# Substitutions in a minibinder against a pectinesterase inhibitor domain

Target, a pectinesterase inhibitor domain-containing protein from Brassicaceae: MKGLASISLDATTKKFNVTLTYYISVLKNVRGRVDFERYGTCIEEYGAAVDRFLPAVKADLKAKKYPEAMSEMKDVVAKPGYCEDQFAGESPVTARNKAVHDIADMTADIIKTL

Starting design, a 77-residue minibinder: SDDDEDEDDDEDRSRRNRRLLRIFALVLKYMTAELARKQRELAENPGDEELREEVRELIQDISDLIDLGIELLRDPD

This is the structural model for those sequences.
Amino acid sequence: MKGLASISLDATTKKFNVTLTYYISVLKNVRGRVDFERYGTCIEEYGAAVDRFLPAVKADLKAKKYPEAMSEMKDVVAKPGYCEDQFAGESPVTARNKAVHDIADMTADIIKTL
Amino acid sequence: SDDDEDEDDDEDRSRRNRRLLRIFALVLKYMTAELARKQRELAENPGDEELREEVRELIQDISDLIDLGIELLRDPD
């Protein structure tokens, strides 16, 4: 299970990075405060996962600090939803956010078995 | 909202401007980090014209983002 958690975490990290890059590319072309704030918040949430929480999960798994890894991973799982919420039911990125949430949630389920 | 109080309007604008600045600074951080990576790669591969064009485009994107940020802060409504 430790090997599977590491593999799943790496896949989740890659998905977060690709999605973060996508939101930055979209933000460069927005034409208003509303869309700037919406995609900007998505960049904040995904960026926090990429820069802080996912590295912390990896470090804590390596150190066998499983409760800490799980706590950080729950924060990661929440990030796509916070992005989605910014669009107030008008999200053009729902499928993208759901895909990221689902792979993160799978990683959290694997960590729970440790 | 329909029933905002007058004294709360200045606080709301300040919070929105701080949020905009935070987002702006974060996006600039990511774009300048990417620029630094591409410049290092270009220094190792100085004849790579595709990479050189990518660097030029990213510099323009950063400039455009700065212009957008200034415009959004100057025109709060």

The site was a largely helical face of the target, where Leu20, Ile24, Leu27, Phe36 and Ile43 offered nonpolar surface. Glu37, Glu44 and Asp51 supplied negative charge, while Lys28 and Arg33 flanked a short loop. The binder's first helix lay along the nonpolar and acidic residues, and its second approached the loop.

All structures and effects on binding were computed from models of the interface, and none was measured. Each variant was built on, and compared with, the incumbent, the best design up to that point.

## I23N+Y30T+M31P

Predicted binding was sharply reduced, and the variant could not be placed reliably. Binder Ile23 had rested on the target's Phe36, Gly40 and Glu44, and Met31 on its Lys28. Binder Tyr30 had covered the target's Leu20, Ile24 and Ile43 while hydrogen bonding to Asp51. Shrinking that aromatic side chain, making position 23 polar and putting proline in a helix could each have contributed.

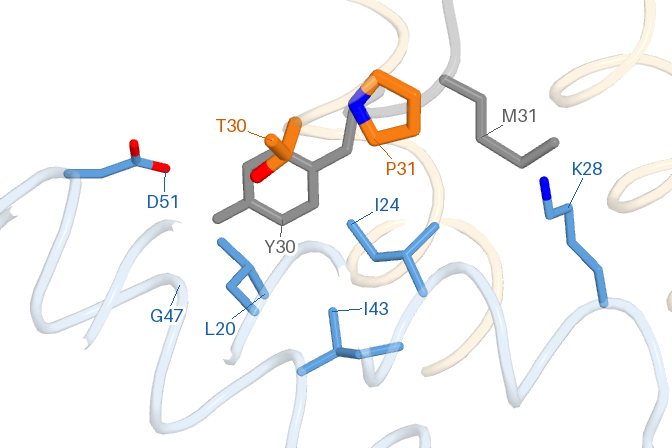
Y30T and M31P near target Leu20, Ile24, Lys28, Ile43 and Asp51, with old side chains gray, new ones orange and target residues blue. Dashes in these pictures mark polar contacts in a single prediction; the discussion ignores those that don't recur across predictions.

## K29R+D61T+L72N

The modelled interaction became much weaker, again leaving the binding position uncertain. Binder Lys29 and Asp61 had formed salt bridges with the target's Asp51 and Lys28, respectively, and binder Leu72 had lain against its Gly32, Arg33 and Phe36. Arginine kept the charge at position 29, so losing the acid at 61 or the nonpolar side chain at 72 seemed likelier causes.

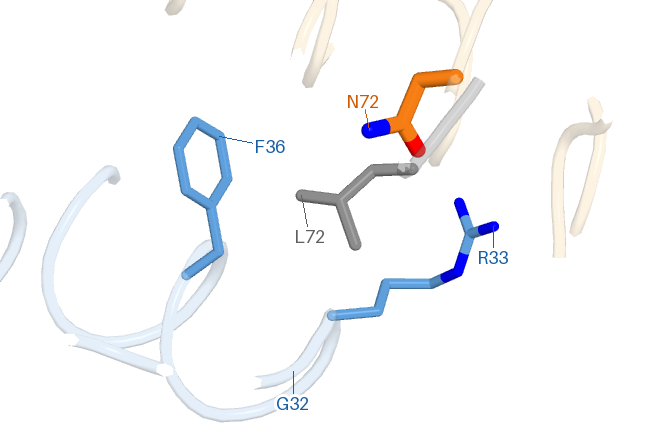
L72N beside target Gly32, Arg33 and Phe36, with the variant superimposed on the earlier design's pose.

## R19N+I23V+L72A+D77E

Predicted binding fell steeply, and no dependable arrangement emerged. Binder Arg19 had paired with the target's Glu37 and hydrogen bonded to its Thr41 and Gln86, whereas binder Asp77 had been peripheral. Shortening positions 23 and 72 together may have stripped too much cover from the target's Phe36.

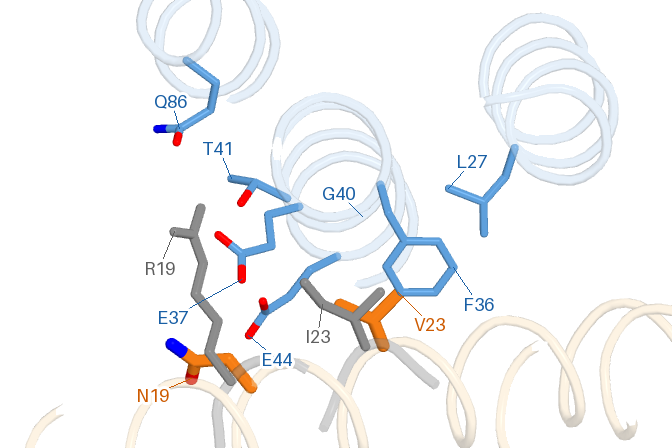
I23V and R19N near target Phe36, Glu37, Gly40, Thr41 and Gln86.

## E7P+R16S+F24T+L68N

Predicted binding improved, and this variant became the incumbent. Binder Arg16 had only grazed the target's Glu37, but serine hydrogen bonded to both Glu37 and Arg33. At binder position 68, asparagine traded leucine's contact with the target's Phe36 for a hydrogen bond to its Val30 backbone. Binder position 7 remained outside the interface and 24 stayed marginal. The new polar bonds plausibly outweighed some lost contacts at binder Leu20 and Asp75, although no substitution was tested alone.

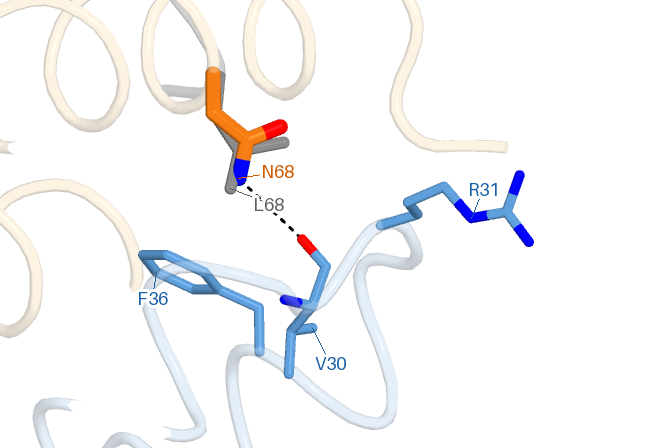
L68N beside target Val30, Arg31 and Phe36.

## S16F+R19Q+D61K

These substitutions greatly weakened the modelled interaction. Binder Phe16 lay against the target's Arg33 and Phe36 but could not supply serine's hydrogen bonds. Binder Gln19 still touched the target's Glu37, without arginine's salt bridge or hydrogen bonds. D61K replaced a salt bridge to the target's Lys28 with a pairing of two lysines, which was probably unfavorable.

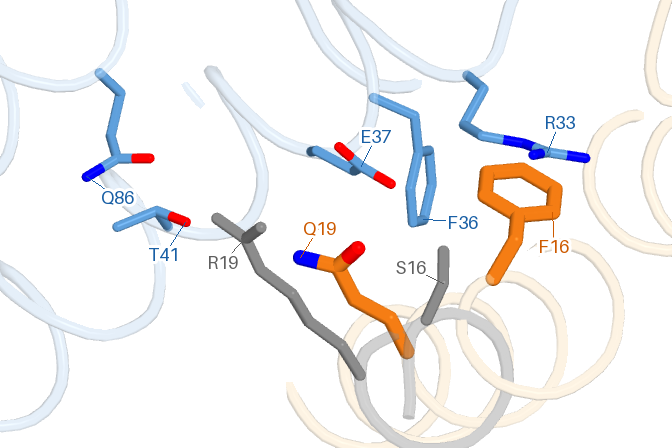
R19Q and S16F near target Arg33, Phe36, Glu37, Thr41 and Gln86.

## N17I+I23M+L58Y+L65T

A large reduction in predicted binding followed. N17I removed a hydrogen bond to the target's Arg33. Binder Met23 reached the target's Glu37, Gly40 and Thr41 but lost isoleucine's contact with Phe36, suggesting that a longer, flexible side chain fitted less well. Binder positions 58 and 65 contributed little contact before or after.

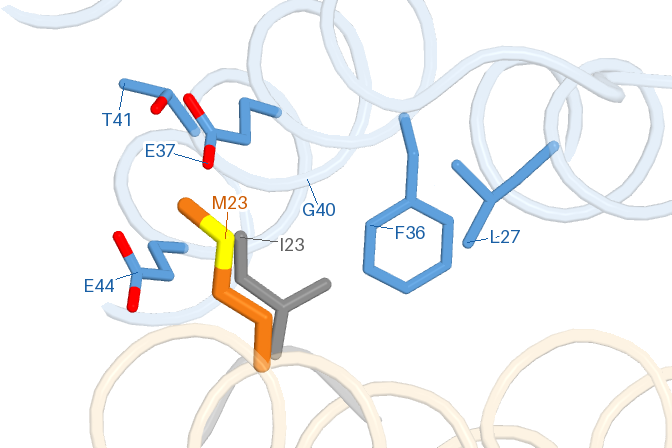
I23M among target Phe36, Glu37, Gly40, Thr41 and Glu44.

## R13P+L26D+K29E

The modelled interaction was far weaker. Binder Leu26 had bridged the target's Ile43 and Glu44; aspartate lost the former and brought a like charge close to the latter. K29E abolished the salt bridge to the target's Asp51. Both acids appeared ill-suited to this negative surface. Binder Pro13, like the arginine before it, made no lasting contact, but may have disturbed the helix.

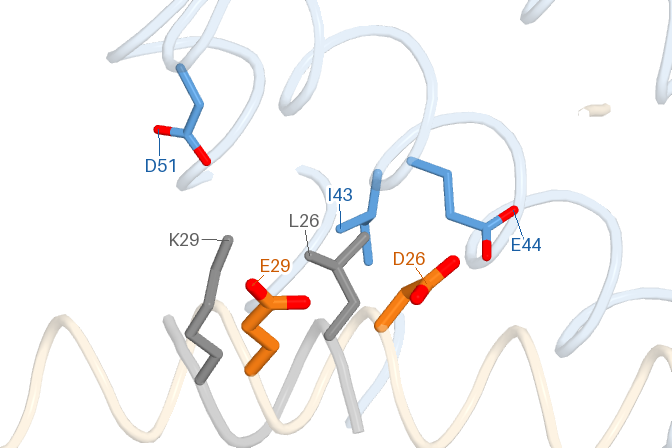
L26D and K29E opposite target Ile43, Glu44 and Asp51.

## L20I+I23L+L72R

Predicted binding was essentially unchanged, and the incumbent was retained. Binder Ile20 extended leucine's contact with the target's Phe36 to Arg33 and Glu37, while binder Leu23 preserved the earlier packing and also reached Glu37. Binder Arg72 spread along the target's loop and hydrogen bonded to its Val30 backbone, as binder Asn68 lost its own bond there. The added contacts brought no net gain, perhaps partly because one hydrogen bond merely replaced another.

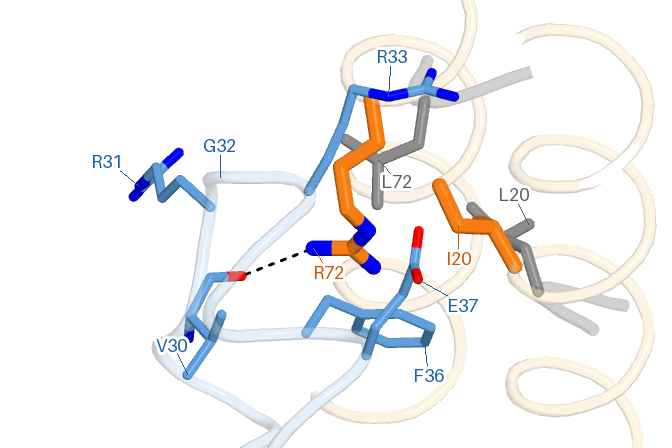
L72R and L20I near target Val30, Arg31, Gly32, Arg33, Phe36 and Glu37.

## R19Y+L20F+L72F

This combination cut predicted binding severely. Binder Tyr19 hydrogen bonded to the target's Glu37 and Thr41 but lacked arginine's salt bridge. Binder Phe20 met only the target's Phe36, as leucine had, and binder Phe72 lost contact with that ring. Hydrogen bonds from binder Asn17 and Asn68 also disappeared, suggesting that the bulky aromatics were poorly accommodated together.

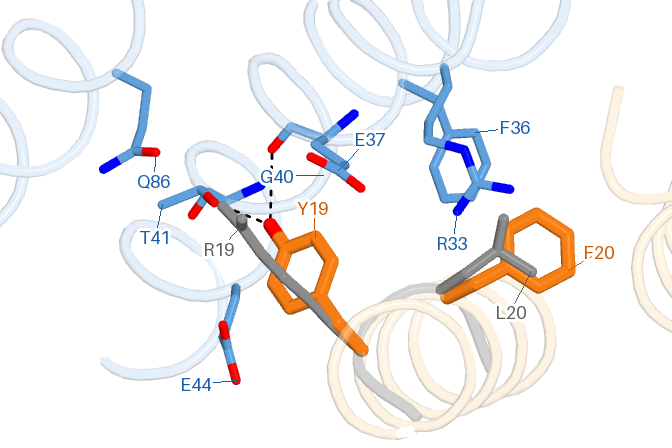
R19Y and L20F near target Arg33, Phe36, Glu37 and Thr41.

## R19A+L20I+V27A

The modelled interaction grew stronger, making this variant the incumbent. Binder Ala19 still touched the target's Glu37, and binder Arg15 took over the salt bridge. Binder Ile20 added the target's Arg33 to leucine's contact with Phe36. V27A gave up packing against the target's Leu27 and Ile43, but binder Ile23 now reached both Leu27 and Glu37 on the target. The smaller side chains may have let the helix settle differently. L20I had already appeared in a neutral variant and could not be credited alone.

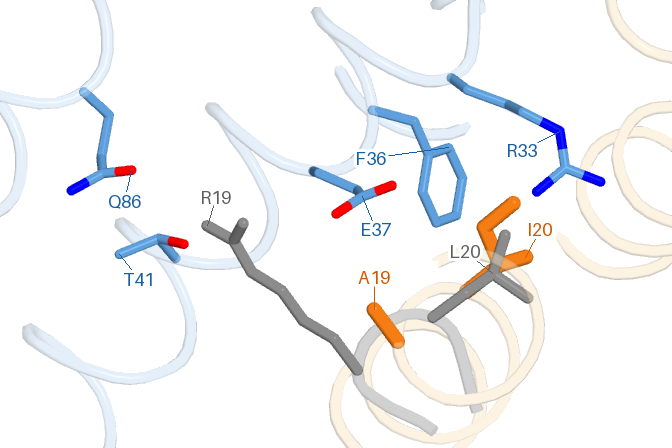
R19A and L20I near target Arg33, Phe36, Glu37, Thr41 and Gln86.

## N17D+N45D+D75N

No appreciable change in predicted binding resulted, so these substitutions were not kept. Binder Asp17 turned a hydrogen bond with the target's Arg33 into a salt bridge, while binder position 45 stayed clear of the target and Asn75 only brushed Arg33. An ion pair competing with water may have offered little over the neutral bond.

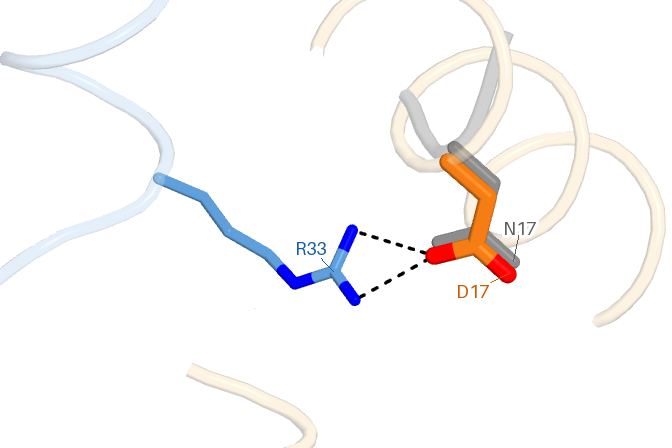
N17D beside target Arg33.

## R13Y+I20V+D64S+N68I

Predicted binding was reduced. Binder Asn68 had by now been hydrogen bonding to the backbone of the target's Leu27, Lys28 and Val30. Isoleucine gained contact with the target's Phe36 but could not make those bonds. I20V lost contact with the target's Arg33, and D64S with its Lys28. These losses apparently outweighed any relief from moving binder Arg13's charge away from the target's Arg33.

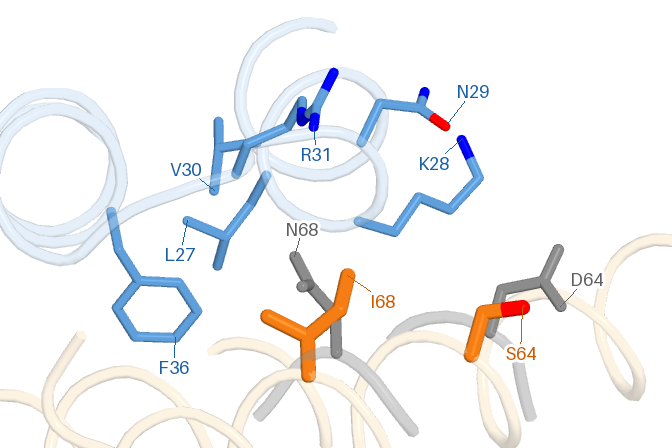
N68I and D64S near target Leu27, Lys28, Val30 and Phe36.

## I20V+I23V+T24S+L65E

Here the modelled interaction weakened markedly. The shorter valines at binder positions 20 and 23 lost the target's Arg33 and Glu37, respectively, while position 24 remained marginal. Binder Leu65 had nestled against the target's Leu27, Lys28 and Phe36. Glutamate hydrogen bonded to that Lys28 backbone, as binder Asn68 ceased to, but left Phe36. Thinner packing and a charge beside nonpolar surface were plausible causes.

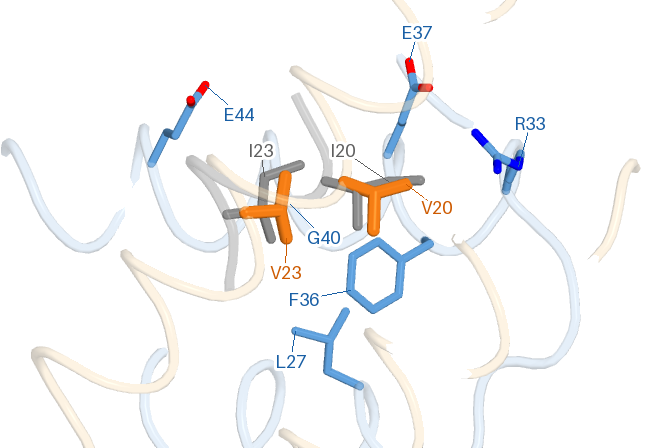
I23V and I20V near target Leu27, Arg33, Phe36, Glu37 and Gly40.

## A19V+I20L+M31F

Predicted binding dropped substantially, although each substituted position kept its target partners: Glu37 for binder position 19, Arg33 and Phe36 for 20, and Ile24 for 31. Binder Arg15 lost its salt bridge to the target's Glu37, possibly through crowding by Val19. The contacts did not fully explain so large an effect.

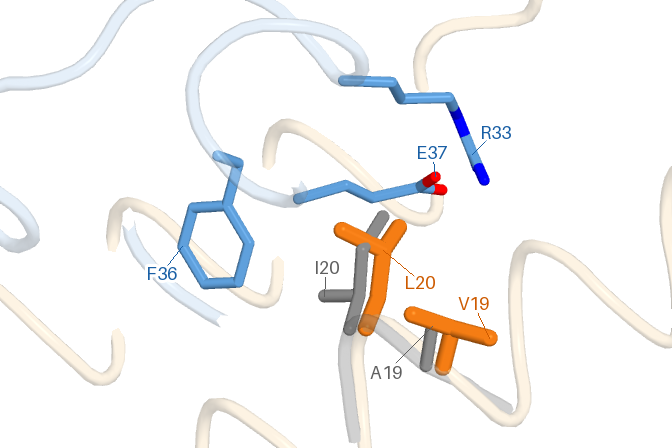
I20L and A19V near target Arg33, Phe36 and Glu37.

## A27I+Y30N+N68V+L72F

The result was a much weaker modelled interaction. Binder Ile27 gained packing on the target's Leu27 and Ile43, and binder Phe72 touched more of the target's loop. However, Y30N removed tyrosine's broad nonpolar contact and its hydrogen bonds to the target's Gly47 and Asp51, while N68V removed asparagine's bonds to the target backbone. Binder Ile23 and Leu26 also lost packing. The new nonpolar contacts apparently could not compensate.

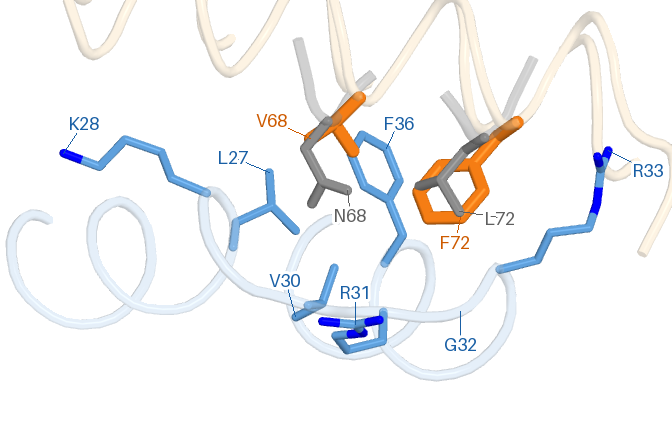
L72F and N68V near target Leu27, Lys28, Val30, Arg33 and Phe36.

## I20S+R22L+I23L+L72R

Predicted binding was greatly reduced. Binder Ser20 scarcely reached the target's Arg33 and Phe36, and R22L eliminated a salt bridge to its Glu44. Binder Leu23 lost the target's Leu27, Arg72 lost its Gly32, and Arg15 no longer paired with its Glu37. Because I23L and L72R had been tolerated in an earlier background, I20S and R22L were the likelier causes.

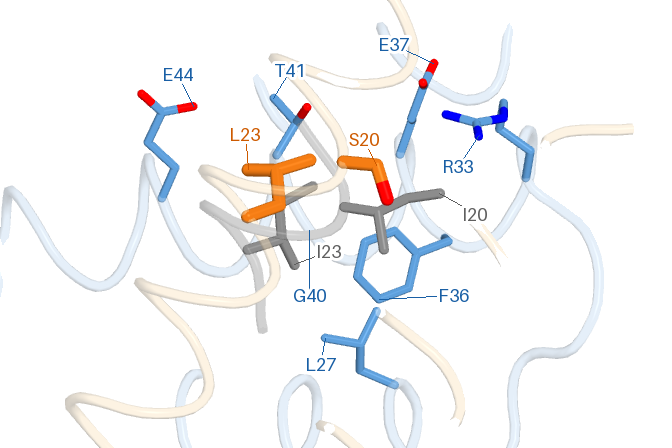
I23L and I20S near target Leu27, Arg33, Phe36, Glu37 and Gly40.

## Final design

The best design carried E7P+R16S+F24T+L68N and R19A+L20I+V27A. Its predicted binding was greatly improved over the starting design, and its interface was modelled with confidence.

Final sequence: SDDDEDPDDDEDRSRSNRAILRITALALKYMTAELARKQRELAENPGDEELREEVRELIQDISDLIDNGIELLRDPD

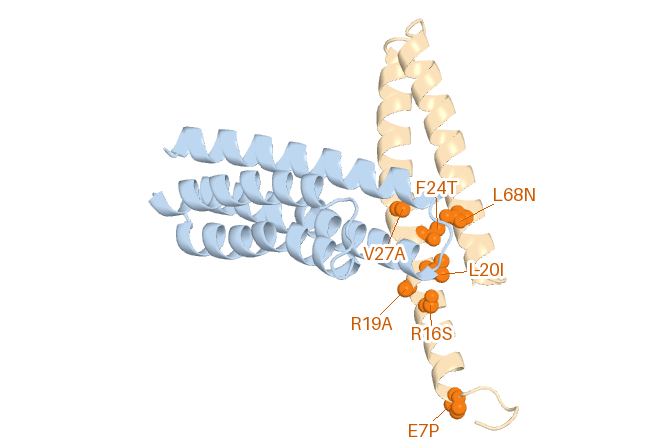
The final complex, with the target pale blue, the binder pale orange and side chains that differ from the start as orange spheres.

## What the target wanted from a binder

With the caveat that substitutions were always tested in groups, the predictions favored aliphatic side chains around the target's Phe36, supplied by binder Ile20, Ile23, Leu65 and Leu72. Binder Leu26 covered the target's Ile43, and Tyr30 combined nonpolar packing with a hydrogen bond to its Asp51. Alanine at binder positions 19 and 27 suited this arrangement.

Around that core, the predictions favored positive binder residues at 15, 22 and 29, facing the target's Glu37, Glu44 and Asp51, and acids at 61 and 64 near its Lys28. Small polar side chains at binder positions 16 and 17 suited the target's Arg33, and binder Asn68 suited the backbone around its Val30.

The predictions argued against acids facing the acidic surface, lysine beside the target's Lys28, and shrinking binder Ile20, Ile23 or Tyr30. Variants with proline in the contacting stretch of the first helix, or with new aromatics near the target's Arg33 and Phe36, also had reduced predicted binding.